The target was the thiamine biosynthesis protein ThiS from Cellulophaga: MISIVVNEKRMGIEENSNVIHLLNHLKATQDGIAVAINSMVISKDFWKYEILFENDVVLIIKATQGG

The starting binder was an antibody Fv: VH: EVQLQQSGAELVKAGASVKLSCPASGLLVTYLVSHWVKQRPEQGLEWIGRIRIYFGTKKFDPKFQGKATITADTSSNTAYLQLSSLTSEDTAVYYCARFNGFDSDYWGQGTTLTVSS VL: DIQMTQSSSSFSVSLGDRVTITCKATEDIGHRLAWYQQKPGSAPRLLISGADKLQTGVPSRFSGSGSGKDYTLSITSLQTEDVATYYCQQIGDSSVTFGGGTKLEIK

In silico complex, binder last:
């Protein structure tokens, strides 16, 4: 288990998890969201490659629908 | 096609330093953590350490702290391994690799380092 | 720190044999286990990831199993091209560790 911060809340996740594993763990939709790790946005095509490490700061943001 | 094309063989005198390079081509490898692995003649694989290229963060096996330095150049998608104070124990093939522990596994061809007295 | 132990450094085998190679971790590694094949003069080749996930292009006679601390690579009906050295590997946040390797040799 490693400890990371997701949307300002600390949580545990299995070691060597990628962004897809995190989203599945959270039961989050993969559609209509953006993911940033340590202030760097990770495009959806690369979520399966980006491994999370201890104390990573993850922001999961719903895509904004402007008026 | 992903390719890790490691720098060529090195013959270096004991006490010197050497810097090995591993440029990678292929869009997807930029997102993979870069690892370095040592294999002495007729011996097994030893993990040296890794670098997370985008963030510059590193991790080393304790046996290689002080011996090895790992760096990267994001713009050229190249990882580097520097070895200092070389001894005969450093004579080995050094592999660079990019793997995620799941389904991505890319290895360079290895660089042979020979340390002479 | 996590150590990976392969119980045998070599096996003498015959073509067609069923071969089983074992790997033991010093602590629970939660399926973070891979198996690699290496032939002389070549880089390692990934065979199995996640303890039991066969990689694309790897023959189905290879399989992996295990959990916790104890893992197994099996080869059914050994072929000449399977003569190689096999390594287990754990991959984690703080380290990556290889086993010592198991070399297959034809009798």
């Amino acid at each position: 288990m490693i400890s990371i911060v997701v949307n300002e809340k600390r949580m545990g996740i299995e070691e060597n998890s990628n962004v897809i594993h995190l989203l599945n763990h959270l039961k989050a939709t993969q559609d209509g969201i953006a993911v940033a790790i340590n202030s760097m946005v990770i495009s959806k095509d690369f979520w399966k490659y980006e491994i999370l490490f201890e104390n990573d700061v993850v922001l999961i943001i719903k895509a904004t629908q402007g008026g | 096609e992903v390719q890790l094309q490691q720098s060529g063989a090195e013959l270096v005198k004991a006490g010197a330093s050497v810097k090995l390079s591993c440029p990678a081509s292929g869009l997807l490898v930029t997102y993979l953590v870069s690892h370095w692995v040592k294999q002495r003649p007729e011996q097994g694989l030893e993990w040296i350490g890794r670098i997370r290229i985008y963030f510059g963060t590193k991790k080393f096996d304790p046996k290689f702290q002080g011996k090895a330095t790992i760096t990267a150049d994001t713009s050229s998608n190249t990882a580097y391994l520097q070895l200092s104070s070389l001894t005969s124990e450093d004579t080995a093939v050094y592999y660079c690799a990019r793997f995620n522990g799941f389904d991505s596994d890319y290895w360079g061809q290895g660089t042979t380092l020979t340390v002479s007295s | 720190d996590i150590q990976m132990t392969q119980s045998s450094s070599s096996f003498s085998v015959s073509l067609g044999d069923r071969v089983t190679i074992t790997c033991k971790a010093t602590e629970d590694i939660g399926h973070r286990l891979a198996w690699y094949q290496q032939k002389p003069g070549s880089a390692p080749r990934l065979l199995i990831s996640g303890a039991d996930k066969l990689q694309t292009g790897v023959p189905s006679r290879f399989s992996g199993s295990g959990s916790g601390k104890d893992y197994t690579l099996s080869i059914t009906s050994l072929q000449t091209e399977d003569v190689a050295t096999y390594y287990c590997q754990q991959i984690g946040d703080s380290s990556v560790t290889f086993g010592g390797g198991t070399k297959l040799e034809i009798k």

The site combined hydrophobic target residues, including M40, I42, F46, Y49, I51 and F53, with polar and charged ones such as E15, N16, K48, E50 and D56. Antibody residues are labelled heavy or light and numbered sequentially along each chain. All structures and outcomes here were computed, and none was tested experimentally. Each round compared one substitution with the best design so far, called the reference.

The first round made light G92K, and the predicted interaction was severely undermined. This CDR-L3 glycine had only grazed target E15. Lysine might have paired with that acid, but the variant could not be placed reliably, suggesting that the loop needed glycine's small size or backbone freedom.

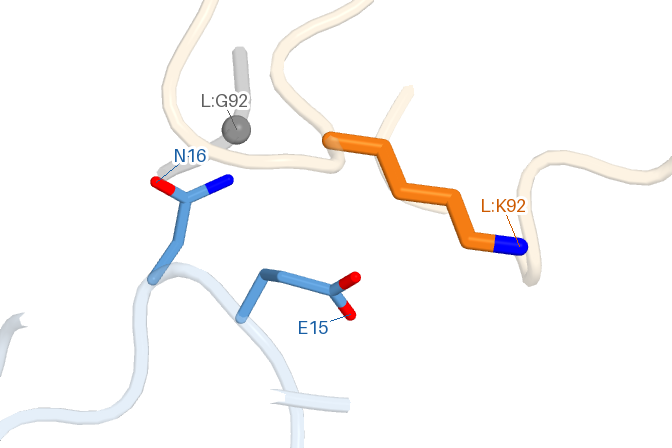
Light G92K is shown near target E15 and N16, with the old side chain gray, the new one orange and target residues blue. Each close-up shows one of several predicted models, with close polar atoms joined by dashes; a bond that most other predictions lack is treated as absent in the text.

The heavy D103S variant was expected to bind far less tightly than the reference. The CDR-H3 aspartate had formed a salt bridge with target K48, and serine left the binding mode uncertain. Losing the negative charge was a plausible cause, though the loop's shape may also have suffered.

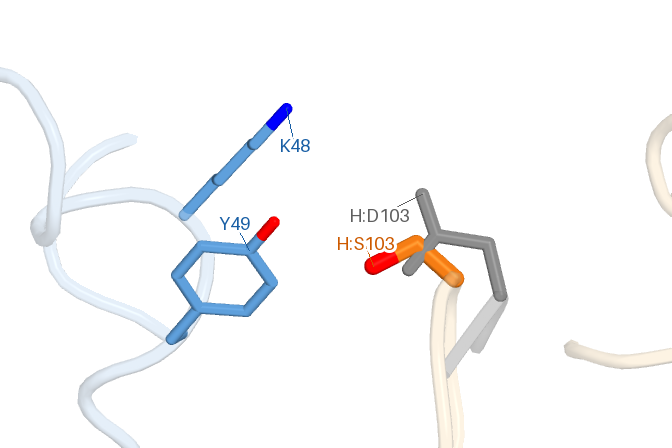
Heavy D103S is shown with target K48 and Y49.

Heavy R50N appeared detrimental to predicted binding. The arginine, in CDR-H2, had rested against target F53, an aromatic ring well suited to a long, flat-tipped cation. Asparagine is shorter and neutral, and no dependable complex emerged with it.

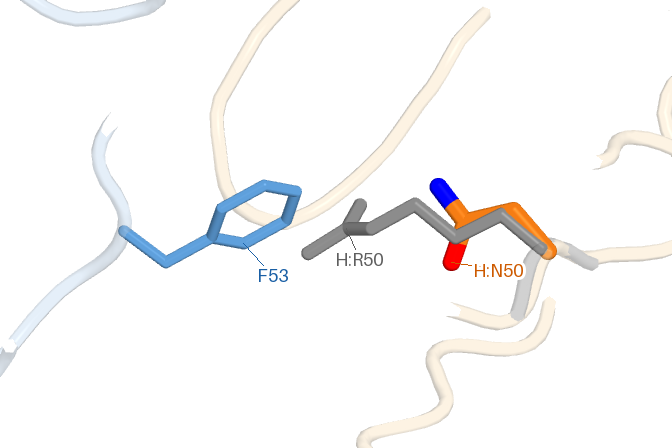
Heavy R50N is shown beside target F53.

Once light R32K was made, the modelled interaction weakened sharply. This CDR-L1 arginine had both lain against target E15 and formed a salt bridge with it. Lysine kept the charge but gave no trustworthy pose, so arginine's broad guanidinium group, which can hydrogen-bond to both carboxylate oxygens, probably mattered.

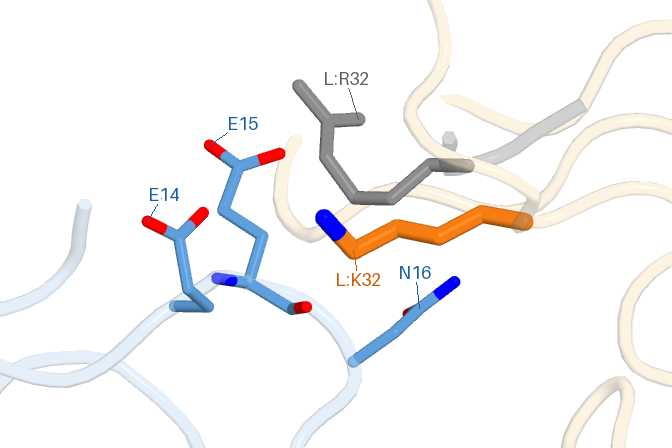
Light R32K is shown with target E14, E15 and N16.

The heavy L28F variant was predicted to bind more tightly than the reference. Leucine at this CDR-H1 position had touched target F46 and Y49, and phenylalanine kept the same partners. Its larger, flat surface presumably fitted these aromatic rings more closely. The variant became the reference.

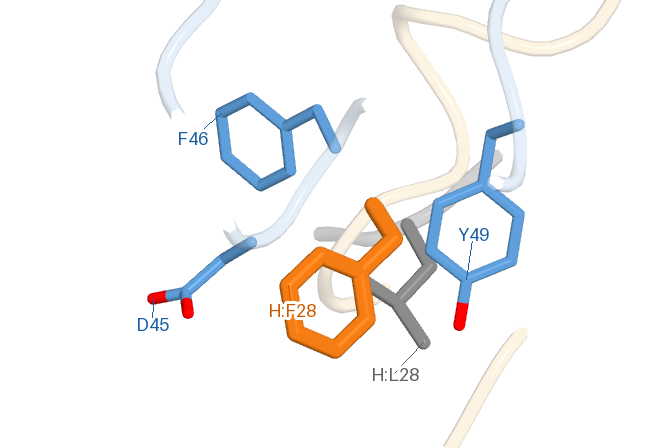
Heavy L28F is shown with target D45, F46 and Y49.

Heavy R50V looked strongly detrimental to computed binding. With valine replacing the arginine against target F53, the antibody's placement became unreliable. A hydrophobic side chain had thus served no better than polar asparagine, suggesting a need for arginine's reach, its charge, or both.

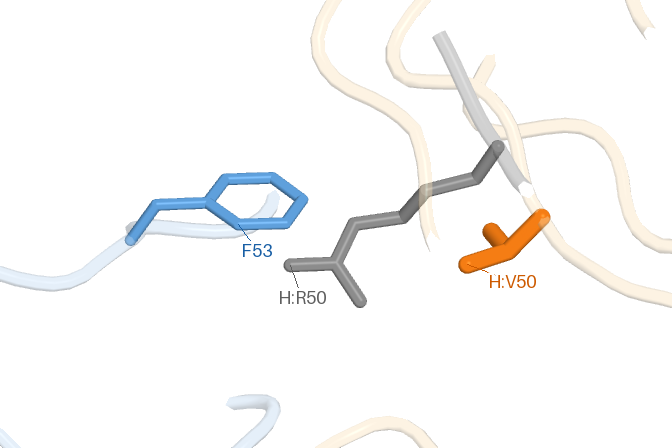
Heavy R50V is shown beside target F53.

With heavy F55L, the predicted interaction was weakened. The CDR-H2 phenylalanine had covered target I37, N38 and M40, whereas leucine reached only N38. The smaller side chain apparently gave up useful hydrophobic contact. The salt bridge between heavy D103 and target K48 also disappeared.

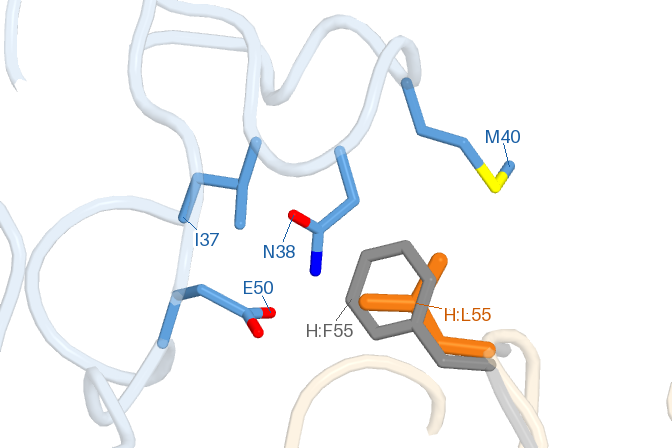
Heavy F55L is shown with target I37, N38, M40 and E50.

The heavy F102S variant was expected to bind much more weakly than the reference. The CDR-H3 ring had nestled against target N16, H21 and I51, while serine merely brushed K48.

Other contacts shifted too. Heavy N100 traded its hydrogen bond with target N16 for one to the Y49 backbone, heavy Y31 met target M40, and heavy S104 met target Y49. Light I91 lost target N16, and heavy D103 lost target K48. The ring had probably helped to seat the whole interface.

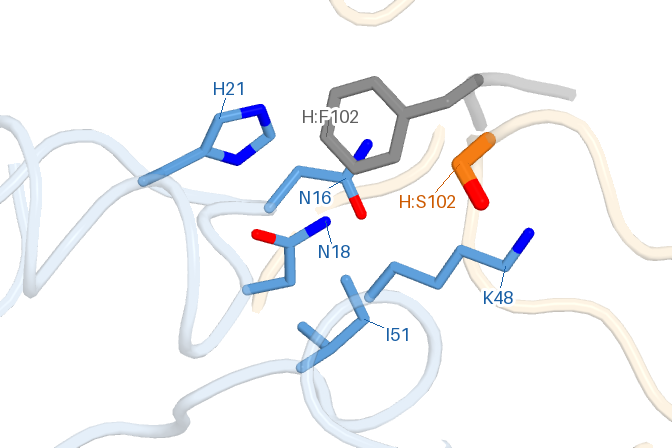
Heavy F102S is shown with target N16, N18, H21, K48 and I51.

Heavy F102Y appeared beneficial to predicted binding. Tyrosine retained the contacts with target N16, H21 and I51 and added a hydrogen bond to the N16 backbone. Its hydroxyl likely satisfied a polar group without sacrificing the ring's fit. This variant, which also carried heavy L28F, became the reference.

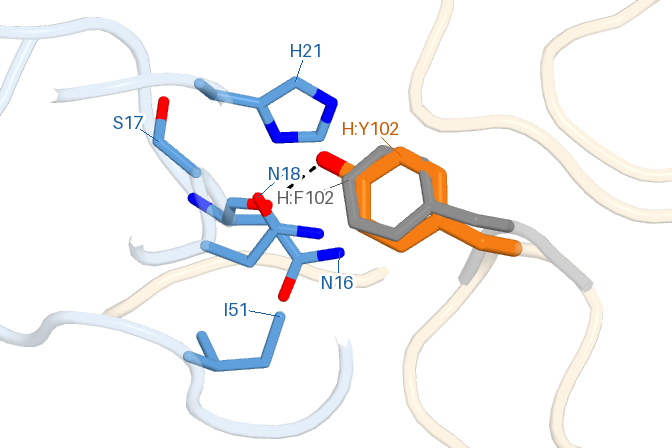
Heavy F102Y is shown with target N16, S17, N18, H21 and I51.

Once heavy L32F was made, the modelled interaction was undermined. The CDR-H1 leucine had leaned on target Y49, but phenylalanine held no consistent contact with the target. The same exchange had helped at heavy position 28, but here the ring may not have fitted the available space.

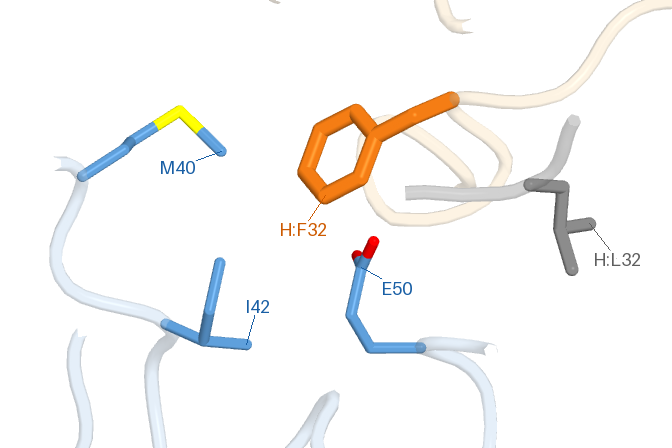
Heavy L32F is shown with target M40, I42 and E50, with the old binder laid onto the new pose.

The light D93M variant was predicted to bind far less tightly than the reference. This CDR-L3 aspartate had touched target I2, E15, F53 and E54, hydrogen-bonding through its own backbone to E15 and also to the backbone of E54. Methionine removed a possible repulsion from the acidic E54, yet no convincing complex formed. The hydrogen-bond network was probably worth more than the nearby like charge cost.

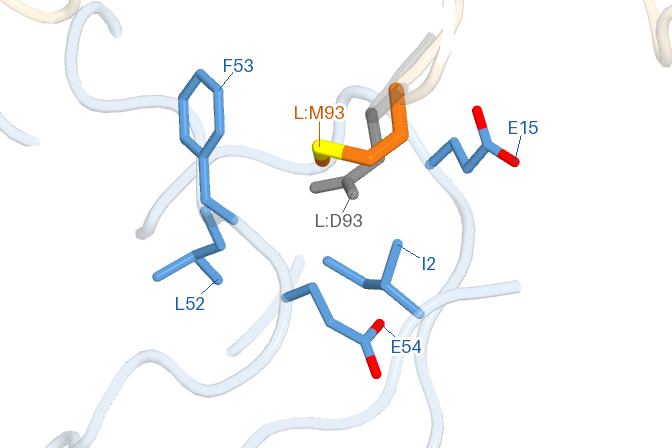
Light D93M is shown with target I2, E15, L52, F53 and E54.

Heavy R52N appeared very damaging to computed binding. The CDR-H2 arginine had made salt bridges with target E50 and D56, hydrogen-bonded to the I51 backbone and lain against F53. Asparagine lacked the charge and length for that combination, which likely explained why the variant found no reliable pose.

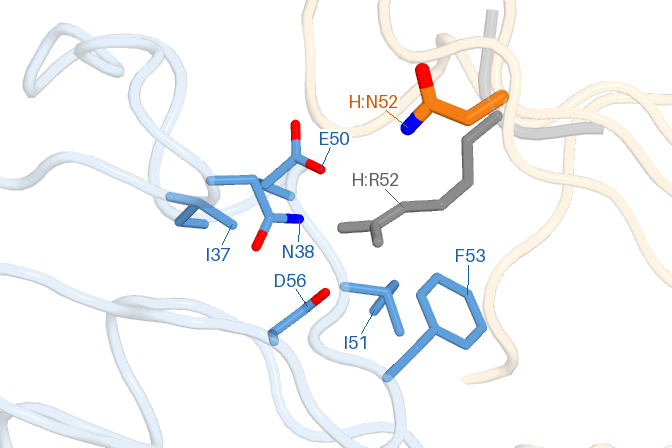
Heavy R52N is shown on the earlier design's pose with target I37, N38, E50, I51, F53 and D56.

With light I91Y, the predicted interaction deteriorated greatly. The CDR-L3 isoleucine had sat against target N16, and tyrosine left the pose unresolved. The position may have depended on isoleucine's particular shape.

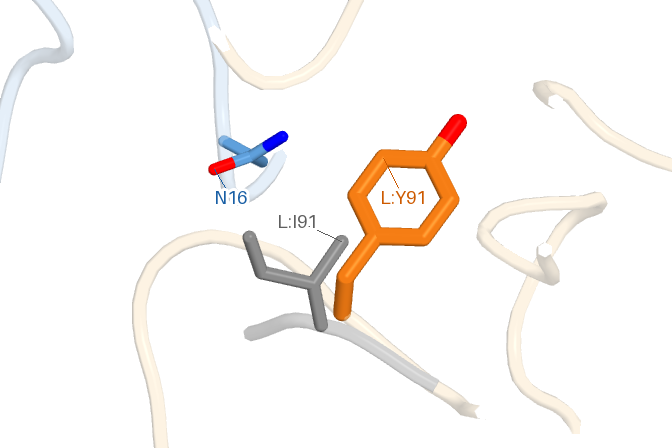
Light I91Y is shown on the earlier design's pose beside target N16.

The light I91L variant was also expected to bind much less tightly than the reference. Leucine still touched target N16 and even gained a hydrogen bond to it through its own backbone, so the contacts did not explain the loss. Taken with tyrosine, it hinted that isoleucine's branching next to the backbone helped to shape the loop.

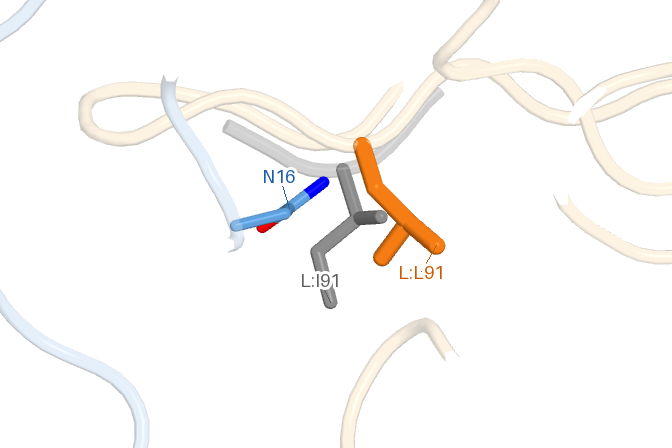
Light I91L is shown beside target N16.

Light R32K, repeated on the current reference, again appeared highly detrimental to predicted binding. Arginine had still been paired with target E15, and lysine again yielded no credible pose. The heavy-chain gains had not made the two cations interchangeable.

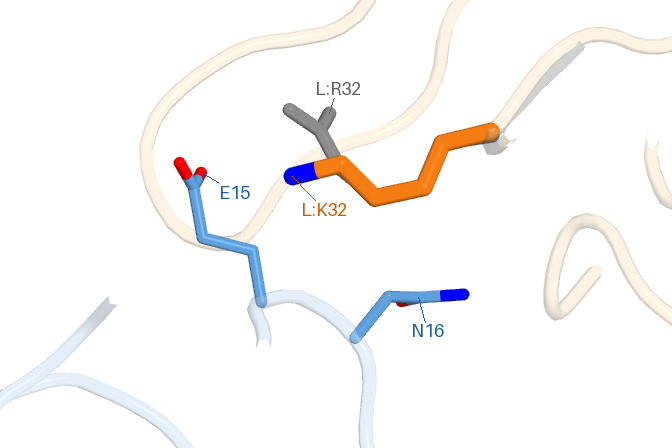
Light R32K is shown on the earlier design's pose with target E15 and N16.

Once heavy Y54R was made, the modelled interaction was strengthened. The CDR-H2 tyrosine had rested on target M40, whereas arginine formed a salt bridge with E50, an acid also engaged by heavy R52. The added charge pairing apparently outweighed the lost packing, and heavy F55 still covered M40. The variant became the reference.

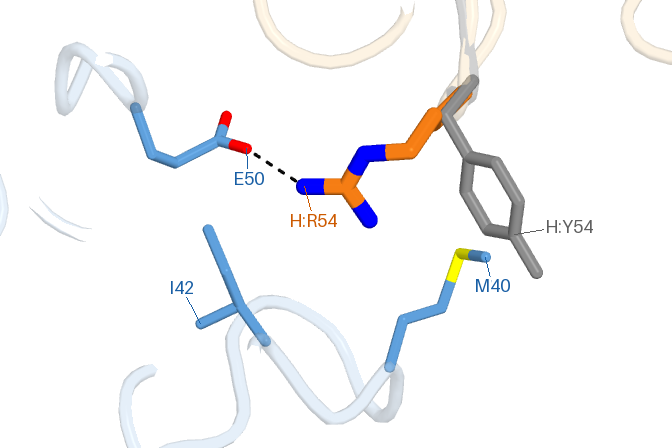
Heavy Y54R is shown with target M40, I42 and E50.

The best design overall carried heavy L28F, F102Y and Y54R. It had a confidently modelled interface and was predicted to bind far better than the start.

Its sequence was: VH: EVQLQQSGAELVKAGASVKLSCPASGLFVTYLVSHWVKQRPEQGLEWIGRIRIRFGTKKFDPKFQGKATITADTSSNTAYLQLSSLTSEDTAVYYCARFNGYDSDYWGQGTTLTVSS VL: DIQMTQSSSSFSVSLGDRVTITCKATEDIGHRLAWYQQKPGSAPRLLISGADKLQTGVPSRFSGSGSGKDYTLSITSLQTEDVATYYCQQIGDSSVTFGGGTKLEIK

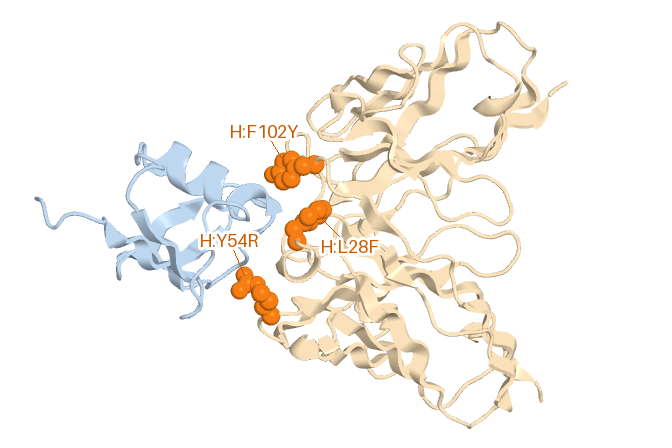
The final complex is shown with the target pale blue, the binder pale orange and the side chains that differ from the start as orange spheres.

For this target, the predictions favored aromatic rings at particular places: phenylalanine at heavy 28 against target F46 and Y49, phenylalanine at heavy 55 over I37, N38 and M40, and tyrosine at heavy 102 against H21 and I51, with a hydrogen bond to the N16 backbone. They favored arginine at heavy 52 for target E50 and D56, at heavy 54 for E50, at heavy 50 for F53, and at light 32 for E15.

They also favored keeping light I91, G92 and D93 beside target E15 and N16, and heavy L32 against Y49. Aspartate was preferred to serine at heavy 103, although its salt bridge with target K48 was absent from the final model. The changes to avoid were shortening the arginines, replacing the rings at heavy 55 and 102 with smaller side chains, and adding bulk at heavy 32 or in CDR-L3. Even arginine to lysine and isoleucine to leucine, usually mild substitutions, carried large predicted costs at light 32 and 91.